Substitutions in a minibinder against a Clostridium bornimense DjlA domain protein

The target was the co-chaperone DjlA N-terminal domain-containing protein from Clostridium bornimense.

Target sequence: MFLKELNKDEAIAFTNLMSEFVLADEEVGKGEEALMERLYNEIGFPEEELVAVSFEDAINTIKSSSDRIKNIVYFELIKIGLADGEYNLDEVEFLQALGDNLEIARSKRIAFSNYYYKYSDVNVEESEEARKEVEDIINN

Starting binder: QNYFYDVLSEEDIKLLDEIIEKIDNAKTVEEFEEVRELIEEALREHKKNGKLRFYLIVALVRLRKAFRAFLAQ

The two are predicted to dock like this:
């Protein structure tokens, strides 16, 4: 939904963070695979342009981005963590560390998580209410 | 931006090339499943090689795309 806003450096950072997040418990679920494919397509850069970088470099790239980009990265990783309907301790710890590094307020982190539970059974891209709500969380 | 990790070892490149070739040549459900297991085994065997693991995840997504194309035939 929002990953088209990433520039190339941000896309490289996000895909590396996504890989680390998905491997946090050393298992990749089928729901996570399907979502990763969709997110790679949304990002829109050819896979040969998306190169490996260190976790620290990926974090530093996003830390120097706008607050909007930081929020998008955090929001989209939550989506992956919920893709298989399971939310494990390793993923929680990763998201806590990510939110701290990106200086995302705890109230905002909670709002993003509640958003996914609130709209779990609707097509959010076809819902004006759902789109407006997530835009408000990202921007405020 | 400084990407010191843009060069894989020769051994890592050989592994990734073999995986990509197997994805591109897979013609049965069993062959797709075998490549998936190969990728998952490589992920477990190389836990401290973050650069290789990134490209193994890219390969997993490529495998999924290829399998969906195979099923659409």
């Amino acid at each position: 939904m929002f990953l088209k806003e990433l520039n190339k450096d941000e896309a490289i950072a996000f895909t590396n963070l996504m890989s680390e997040f998905v491997l946090a418990d050393e298992e990749v679920g089928k729901g996570e695979e399907a979502l990763m494919e969709r997110l790679y397509n949304e990002i829109g850069f050819p896979e040969e342009e998306l190169v490996a970088v260190s976790f620290e470099d990926a974090i530093n790239t996003i830390k120097s981005s706008s607050d909007r980009i930081k929020n998008i990265v955090y929001f989209e990783l939550i989506k992956i963590g919920l893709a298989d309907g399971e939310y494990n301790l390793d993923e929680v710890e990763f998201l806590q560390a990510l939110g701290d590094n990106l200086e995302i307020a705890r109230s905002k982190r909670i709002a993003f998580s509640n958003y996914y539970y609130k709209y779990s059974d609707v097509n959010v891209e076809e819902s004006e209410e759902a789109r407006k709500e997530v835009e408000d969380i990202i921007n405020n | 931006q400084n990407y010191f990790y843009d060069v894989l070892s020769e051994e890592d490149i050989k592994l990734l090339d073999e995986i990509i070739e197997k994805i591109d040549n897979a013609k049965t459900v069993e062959e797709f499943e075998e490549v998936r297991e190969l990728i998952e085994e490589a992920l477990r065997e190389h836990k401290k090689n973050g650069k290789l693991r990134f490209y193994l995840i890219v390969a997993l997504v490529r495998l999924r795309k290829a399998f969906r194309a195979f099923l659409a035939q």

All structures and binding effects here were computed rather than measured, so they may be mistaken.

The L43I variant's affinity was estimated to be far lower than that of the starting design, which served as the first reference. Leu43, in binder helix 3, had rested against target Leu23, whereas isoleucine only grazed it. The pose shifted, and binder Arg53 lost its salt bridge to target Glu26 while binder Ile57 left target Ser19. Isoleucine branches close to the backbone, which may have been awkward here.

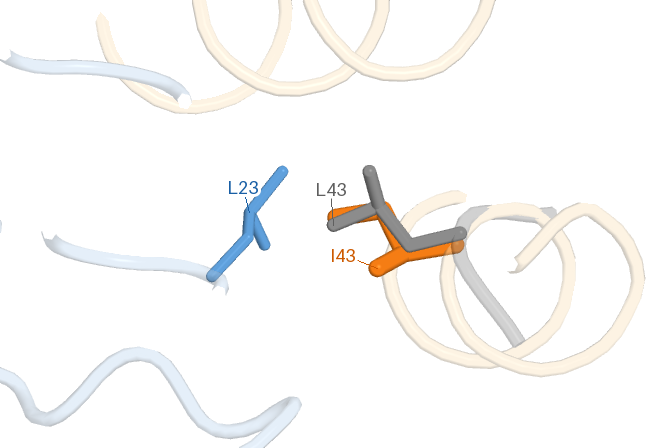
L43I beside target Leu23, with the old side chain in gray, the new one in orange and target residues in blue. In every panel, a dashed line is a polar contact in that particular model; the text goes by what most predictions agree on, which may be fewer bonds.

With Y3Q and F54L engineered into the binder, the target was predicted to find it a far looser partner. Binder Tyr3 had no consistent target contact, but Phe54, in helix 4, had lain against target Thr15, Asn16, Leu50, Val51 and Ala52. The variant could not be placed reliably. Losing that well-connected ring was the likelier cause, although the pair could not be separated.

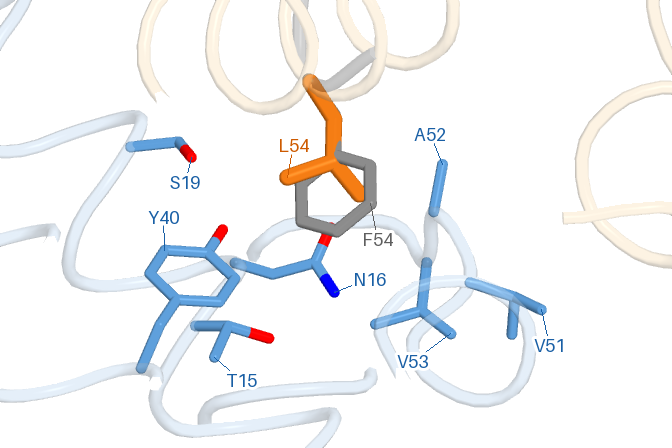
F54L laid onto the earlier design's pose, with target Thr15, Asn16, Ser19 and Val51 to Val53.

After R68K, the binder showed a predicted loss in affinity relative to the reference. Both side chains formed a salt bridge from helix 4 to target Glu37, but other pairings changed. Binder Lys47 and Lys65 replaced Arg53 and Arg62 as partners of target Glu26 and Glu47, respectively, and binder Ile57 lost target Ser19. Arginine's broader charged group may have held the helix in a better position.

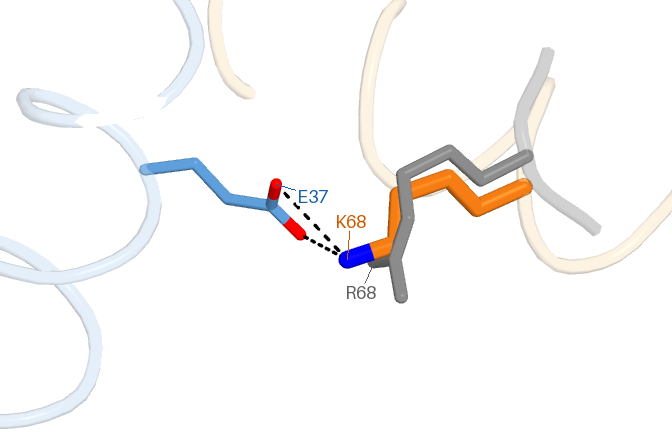
R68K with target Glu37.

When the binder was modified through Q1E and K65E, its computed affinity fell sharply, and no dependable pose emerged. Gln1, at the binder's tip, had no lasting target contact. Lys65, in helix 4, had lain along target Glu37 and hydrogen-bonded to target Asn41. A negative charge on that acidic surface was probably repelled, though K65E was not tried alone.

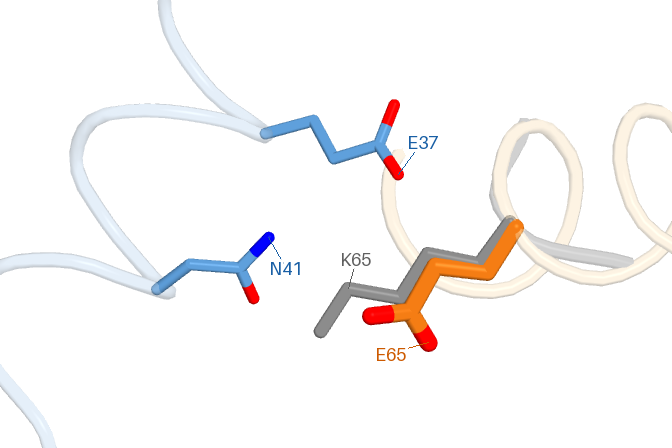
K65E laid onto the earlier design's pose, with target Glu37 and Asn41.

F54H with K65R left the design a stronger binder in the prediction. His54 kept Phe54's contacts with target Thr15, Asn16 and Ala52, gave up Val51, and added hydrogen bonds to Ser19 and the backbone of Leu50. Arg65 retained target Glu37 and Asn41 and added a salt bridge to Glu47. Binder Ile57 also reached target Val22. Both new side chains found polar partners, so either could have helped, and both were carried into the new reference.

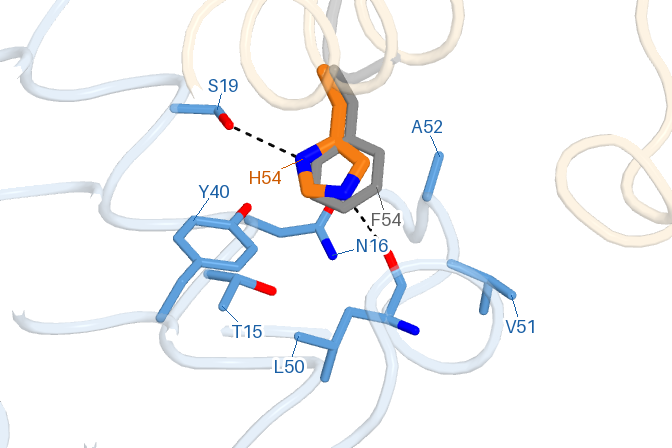
F54H among target Thr15, Asn16, Ser19, Leu50 and Ala52.

The Y55F variant's affinity was estimated to be far below the reference's. Tyr55, in binder helix 4, had sat against Val51 and Ala52 in a target loop and hydrogen-bonded to the Ala52 backbone. Phenylalanine lacks only the hydroxyl, yet the variant had no trustworthy pose, suggesting that this hydrogen bond helped locate the binder.

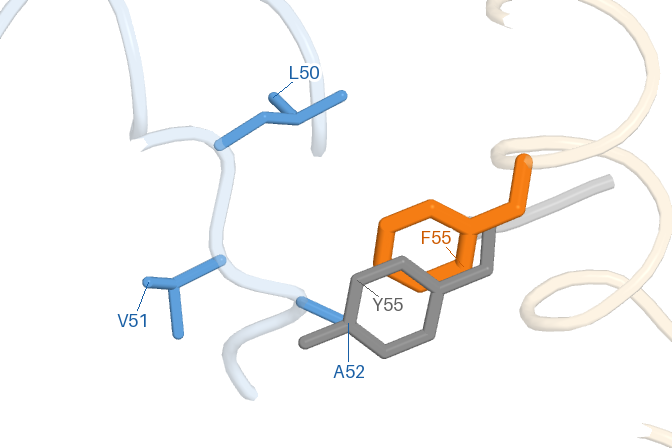
Y55F beside target Leu50, Val51 and Ala52.

With H54L in the binder, the target was expected to find it a much looser partner. The complex could not be modelled with confidence. Leucine has neither a flat ring nor polar atoms, so it could not have reproduced histidine's hydrogen bonds to target Ser19 and the Leu50 backbone.

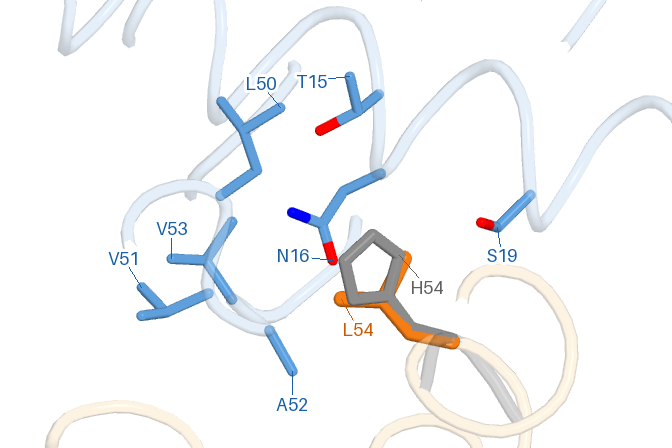
H54L laid onto the earlier design's pose, with target Thr15, Asn16, Ser19 and Leu50 to Val53.

After H54N, the binder showed a large predicted loss in affinity, again without a reliable pose. Asparagine can form hydrogen bonds, but it is smaller than histidine. Polarity alone seemed insufficient, perhaps because spanning target Ser19 and Leu50 took the ring's reach and geometry.

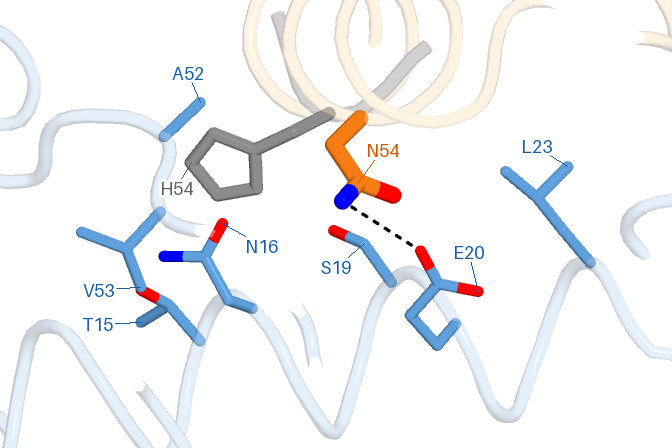
H54N near target Thr15, Asn16, Ser19 and Ala52.

Through Y55E and L60T, the binder's modelled affinity dropped steeply. In helix 4, Tyr55 had held the target loop at Val51 and Ala52, and Leu60 had touched target Val28. No credible pose remained to show new contacts. Both substitutions removed hydrophobic surface, and the earlier Y55F result suggested that losing the tyrosine could have been enough.

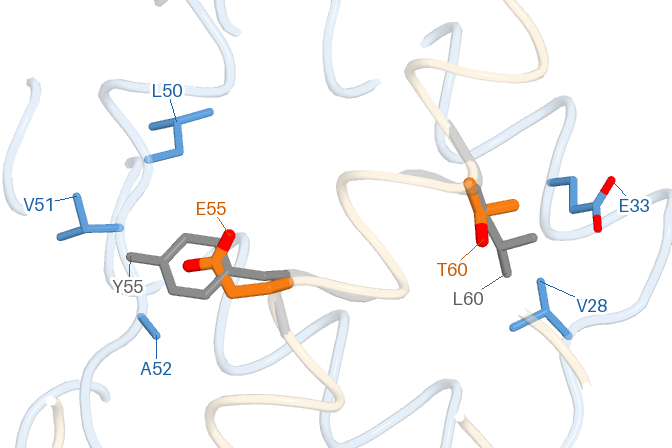
Y55E and L60T with target Val28, Glu33, Val51 and Ala52.

L43D with R62Q left the design a far weaker binder by prediction. Asp43 made only marginal contact with target Leu23, a poor neighbor for a charge. In helix 4, Gln62 reduced arginine's salt bridge with target Glu47 to a hydrogen bond. Binder Arg53 also lost its bridge to target Glu26. Either substitution could have been costly.

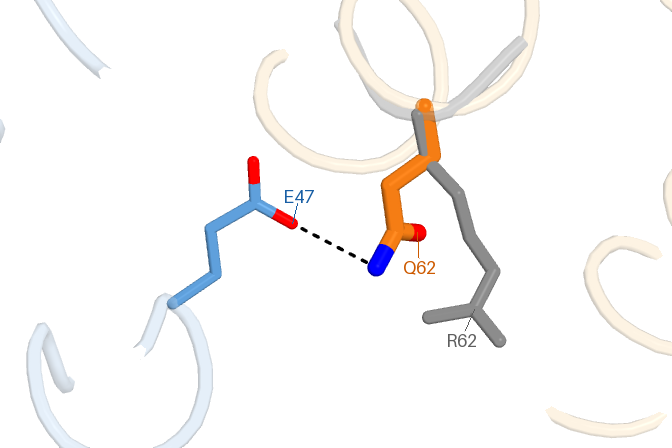
R62Q with target Glu47.

The K51Y variant's affinity was estimated to be higher than the reference's. Lys51, at the start of binder helix 4, had touched only target Ala52, while tyrosine extended along Ala52, Val53 and Ser54. A broad ring probably covered this uncharged loop better than a flexible, charged chain. Tyr51 joined His54 and Arg65 in the reference.

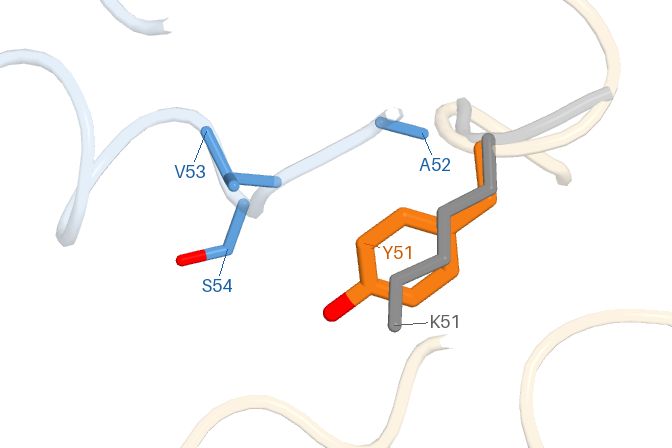
K51Y along target Ala52, Val53 and Ser54.

With L43F and R65N built in, the target was predicted to find the binder a looser partner. Phe43 kept target Leu23 and added Val28, and binder Arg53 gained a hydrogen bond to the Leu23 backbone. The short, neutral Asn65, however, lost target Asn41 and Glu47 and scarcely reached Glu37. Those losses plausibly outweighed the gains, though neither substitution was isolated.

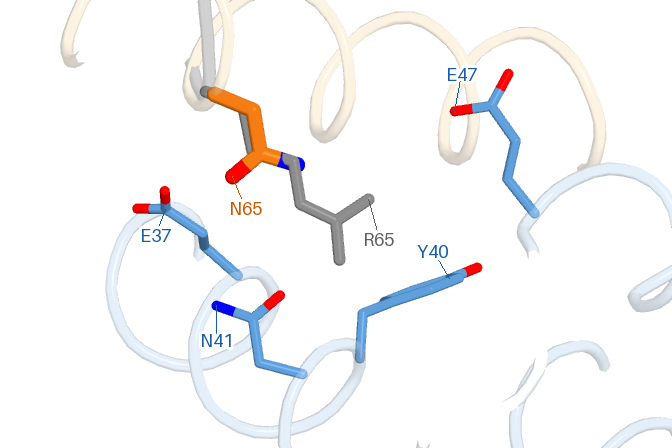
R65N near target Glu37, Tyr40, Asn41 and Glu47.

After I57W, the binder showed a large computed loss in affinity. Ile57, midway along helix 4, had nestled among target Ser19, Val22, Leu23 and Met36. The variant had no convincing pose, presumably because tryptophan was too bulky for this mostly hydrophobic pocket.

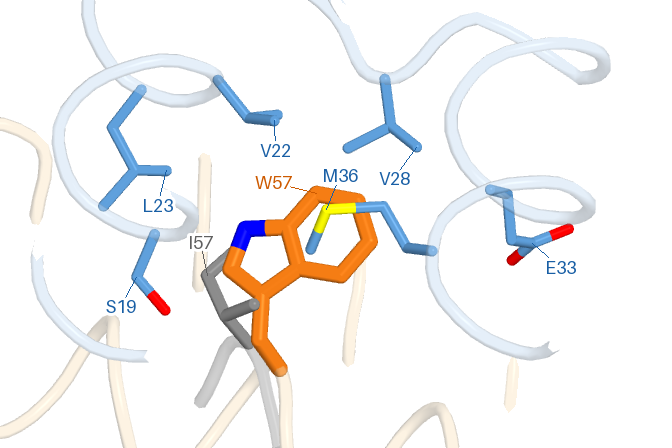
I57W among target Ser19, Val22, Leu23 and Met36.

When the binder was modified through E41R and H54F, its predicted affinity fell a long way. Position 41, in binder helix 3, had no persistent target contact with either residue. Phe54 resumed its original contacts but lacked the hydrogen bonds to target Ser19 and Leu50. Binder Phe4 also lost target Val51, and binder Ile57 lost target Val22. Since Arg65 was still present, this pointed to histidine's importance, although an indirect effect of E41R remained possible.

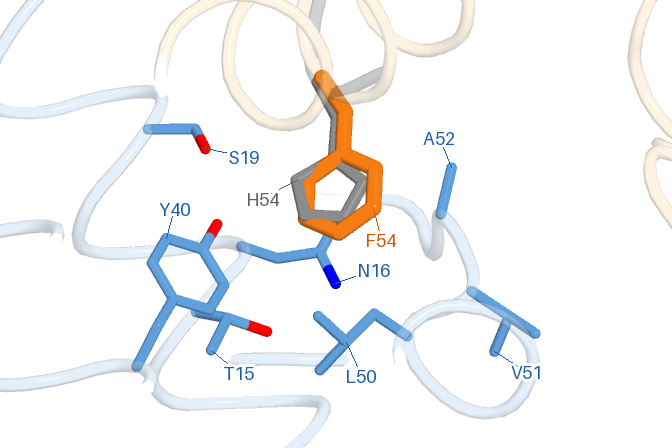
H54F among target Thr15, Asn16, Ser19 and Leu50 to Ala52.

L60M left the design about an equally good binder in the model. Like leucine, methionine reached from helix 4 to target Val28 and Glu33, and binder Val58 picked up target Tyr40. The site seemed to accept either similarly sized hydrophobic chain, and the reference kept Leu60.

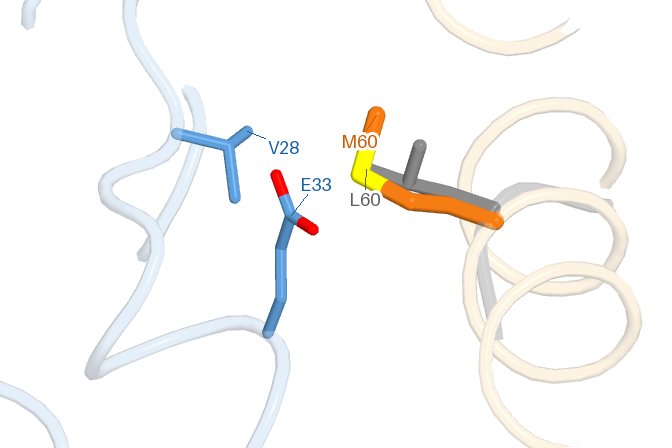
L60M beside target Val28 and Glu33.

The I57F variant's affinity was estimated to be far lower than the reference's. Phenylalanine kept isoleucine's neighbors and added target Met18 and Tyr40, while binder Arg53 and His54 gained hydrogen bonds to the target's Leu23 backbone and Asn16, respectively. But His54 lost its packing against target Ser19, and binder Leu60 left target Val28 and Glu33. The ring may have gained its contacts by displacing the surrounding interface.

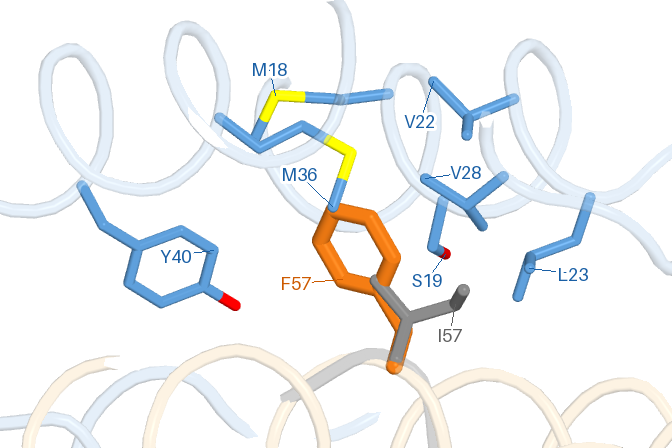
I57F among target Met18, Ser19, Val22, Leu23, Met36 and Tyr40.

With E40M engineered in, the target was expected to find the binder a tighter partner. Glu40, in binder helix 3, had no stable contact in the reference, though it had been near target Glu33 in the starting design. Methionine only brushed target Val28 and Glu33. Binder Arg36 gained target Lys30 and a hydrogen bond to the Val28 backbone, and binder Val58 reached target Tyr40. Meanwhile, binder Phe4, Ile57 and Leu60 lost target Val51, Val22 and Val28, respectively. Removing a negative charge near an acidic surface may have mattered more than methionine's own contacts. Met40 was carried forward.

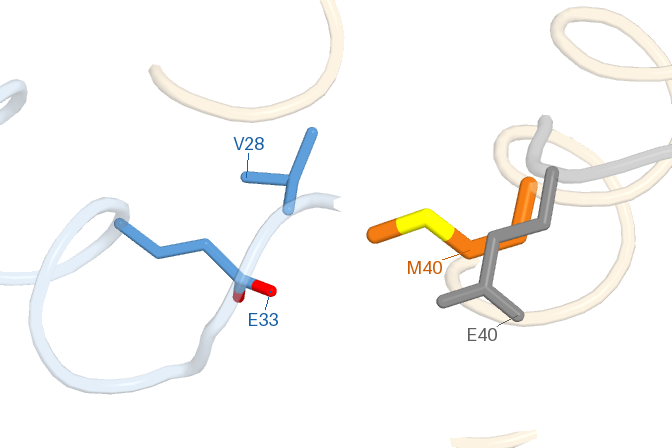
E40M near target Val28 and Glu33.

After I57V, the binder showed a predicted loss in affinity. Valine still touched target Ser19, Leu23 and Met36, and added Val22. Binder Leu60 traded target Glu33 for Val28 and binder Val61 gained target Met36, but binder Val58 and Arg62 lost their packing against target Tyr40 and Glu47, respectively. One carbon shorter, valine probably filled the pocket less well and let the helix resettle.

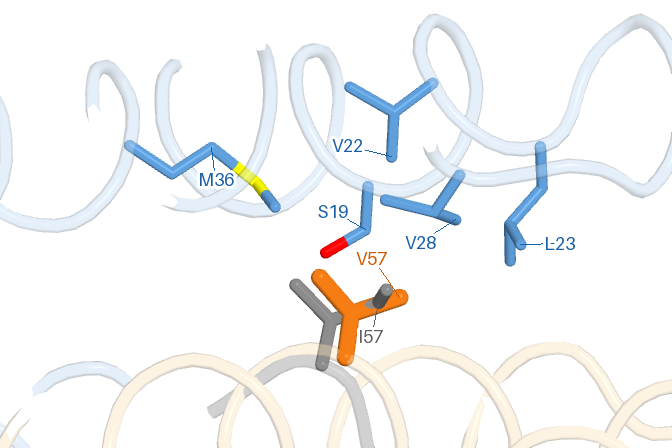
I57V among target Ser19, Val22, Leu23 and Met36.

When the binder was modified through L43A, its computed affinity held about steady. Alanine still touched target Leu23. Binder Met40 settled against target Glu27 and Val28, and binder Arg36 against target Glu33, while binder Val58 lost target Tyr40. Leucine's bulk therefore seemed dispensable, and the earlier L43I result looked more like a problem of shape. The reference kept Leu43.

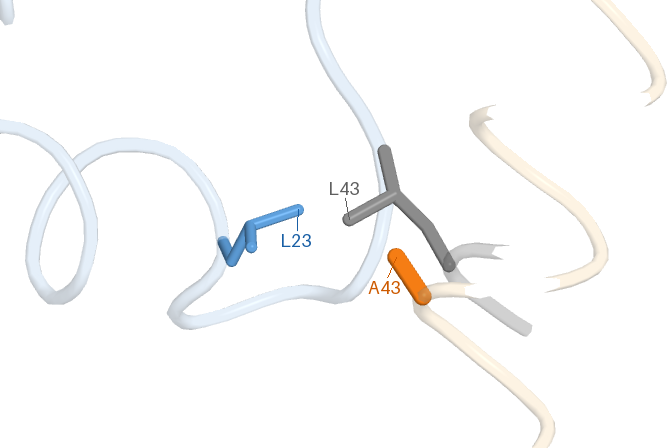
L43A beside target Leu23.

The best design overall carried E40M, K51Y, F54H and K65R. It was predicted to bind far better than the starting design, with a confidently modelled interface.

Final binder: QNYFYDVLSEEDIKLLDEIIEKIDNAKTVEEFEEVRELIMEALREHKKNGYLRHYLIVALVRLRRAFRAFLAQ

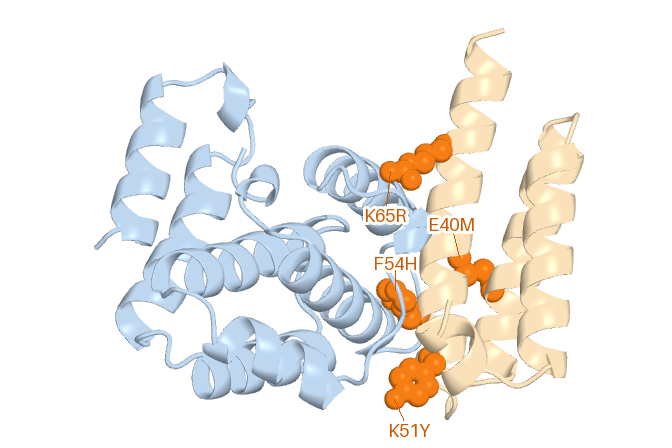
The final complex, with the target in pale blue, the binder in pale orange and side chains that differ from the start as orange spheres.

Overall, the predictions favored an interface carried by binder helix 4. They preferred histidine at 54, bridging target Ser19 and the Leu50 backbone, and tyrosine at 55, hydrogen-bonded to the target's Ala52 backbone. Another tyrosine at 51 covered the same target loop. At 57, isoleucine suited the pocket around target Leu23 and Met36 better than valine and far better than aromatic rings. Position 60 accepted leucine or methionine.

Around that core, the predictions favored long, positive side chains facing the target's glutamates: binder Arg36 for Glu33, Arg53 for Glu26, Arg62 and Arg65 for Glu47, and Arg64 and Arg68 for Glu37. Only at 68 was arginine tested through a single substitution, where it outperformed lysine. In helix 3, methionine was preferred to glutamate at 40, and leucine or alanine served at 43. The changes to avoid, on these predictions, were acidic residues facing the target's glutamates, isoleucine at 43, a larger or smaller residue at 57, and anything that removed the hydrogen bonds at 54 and 55.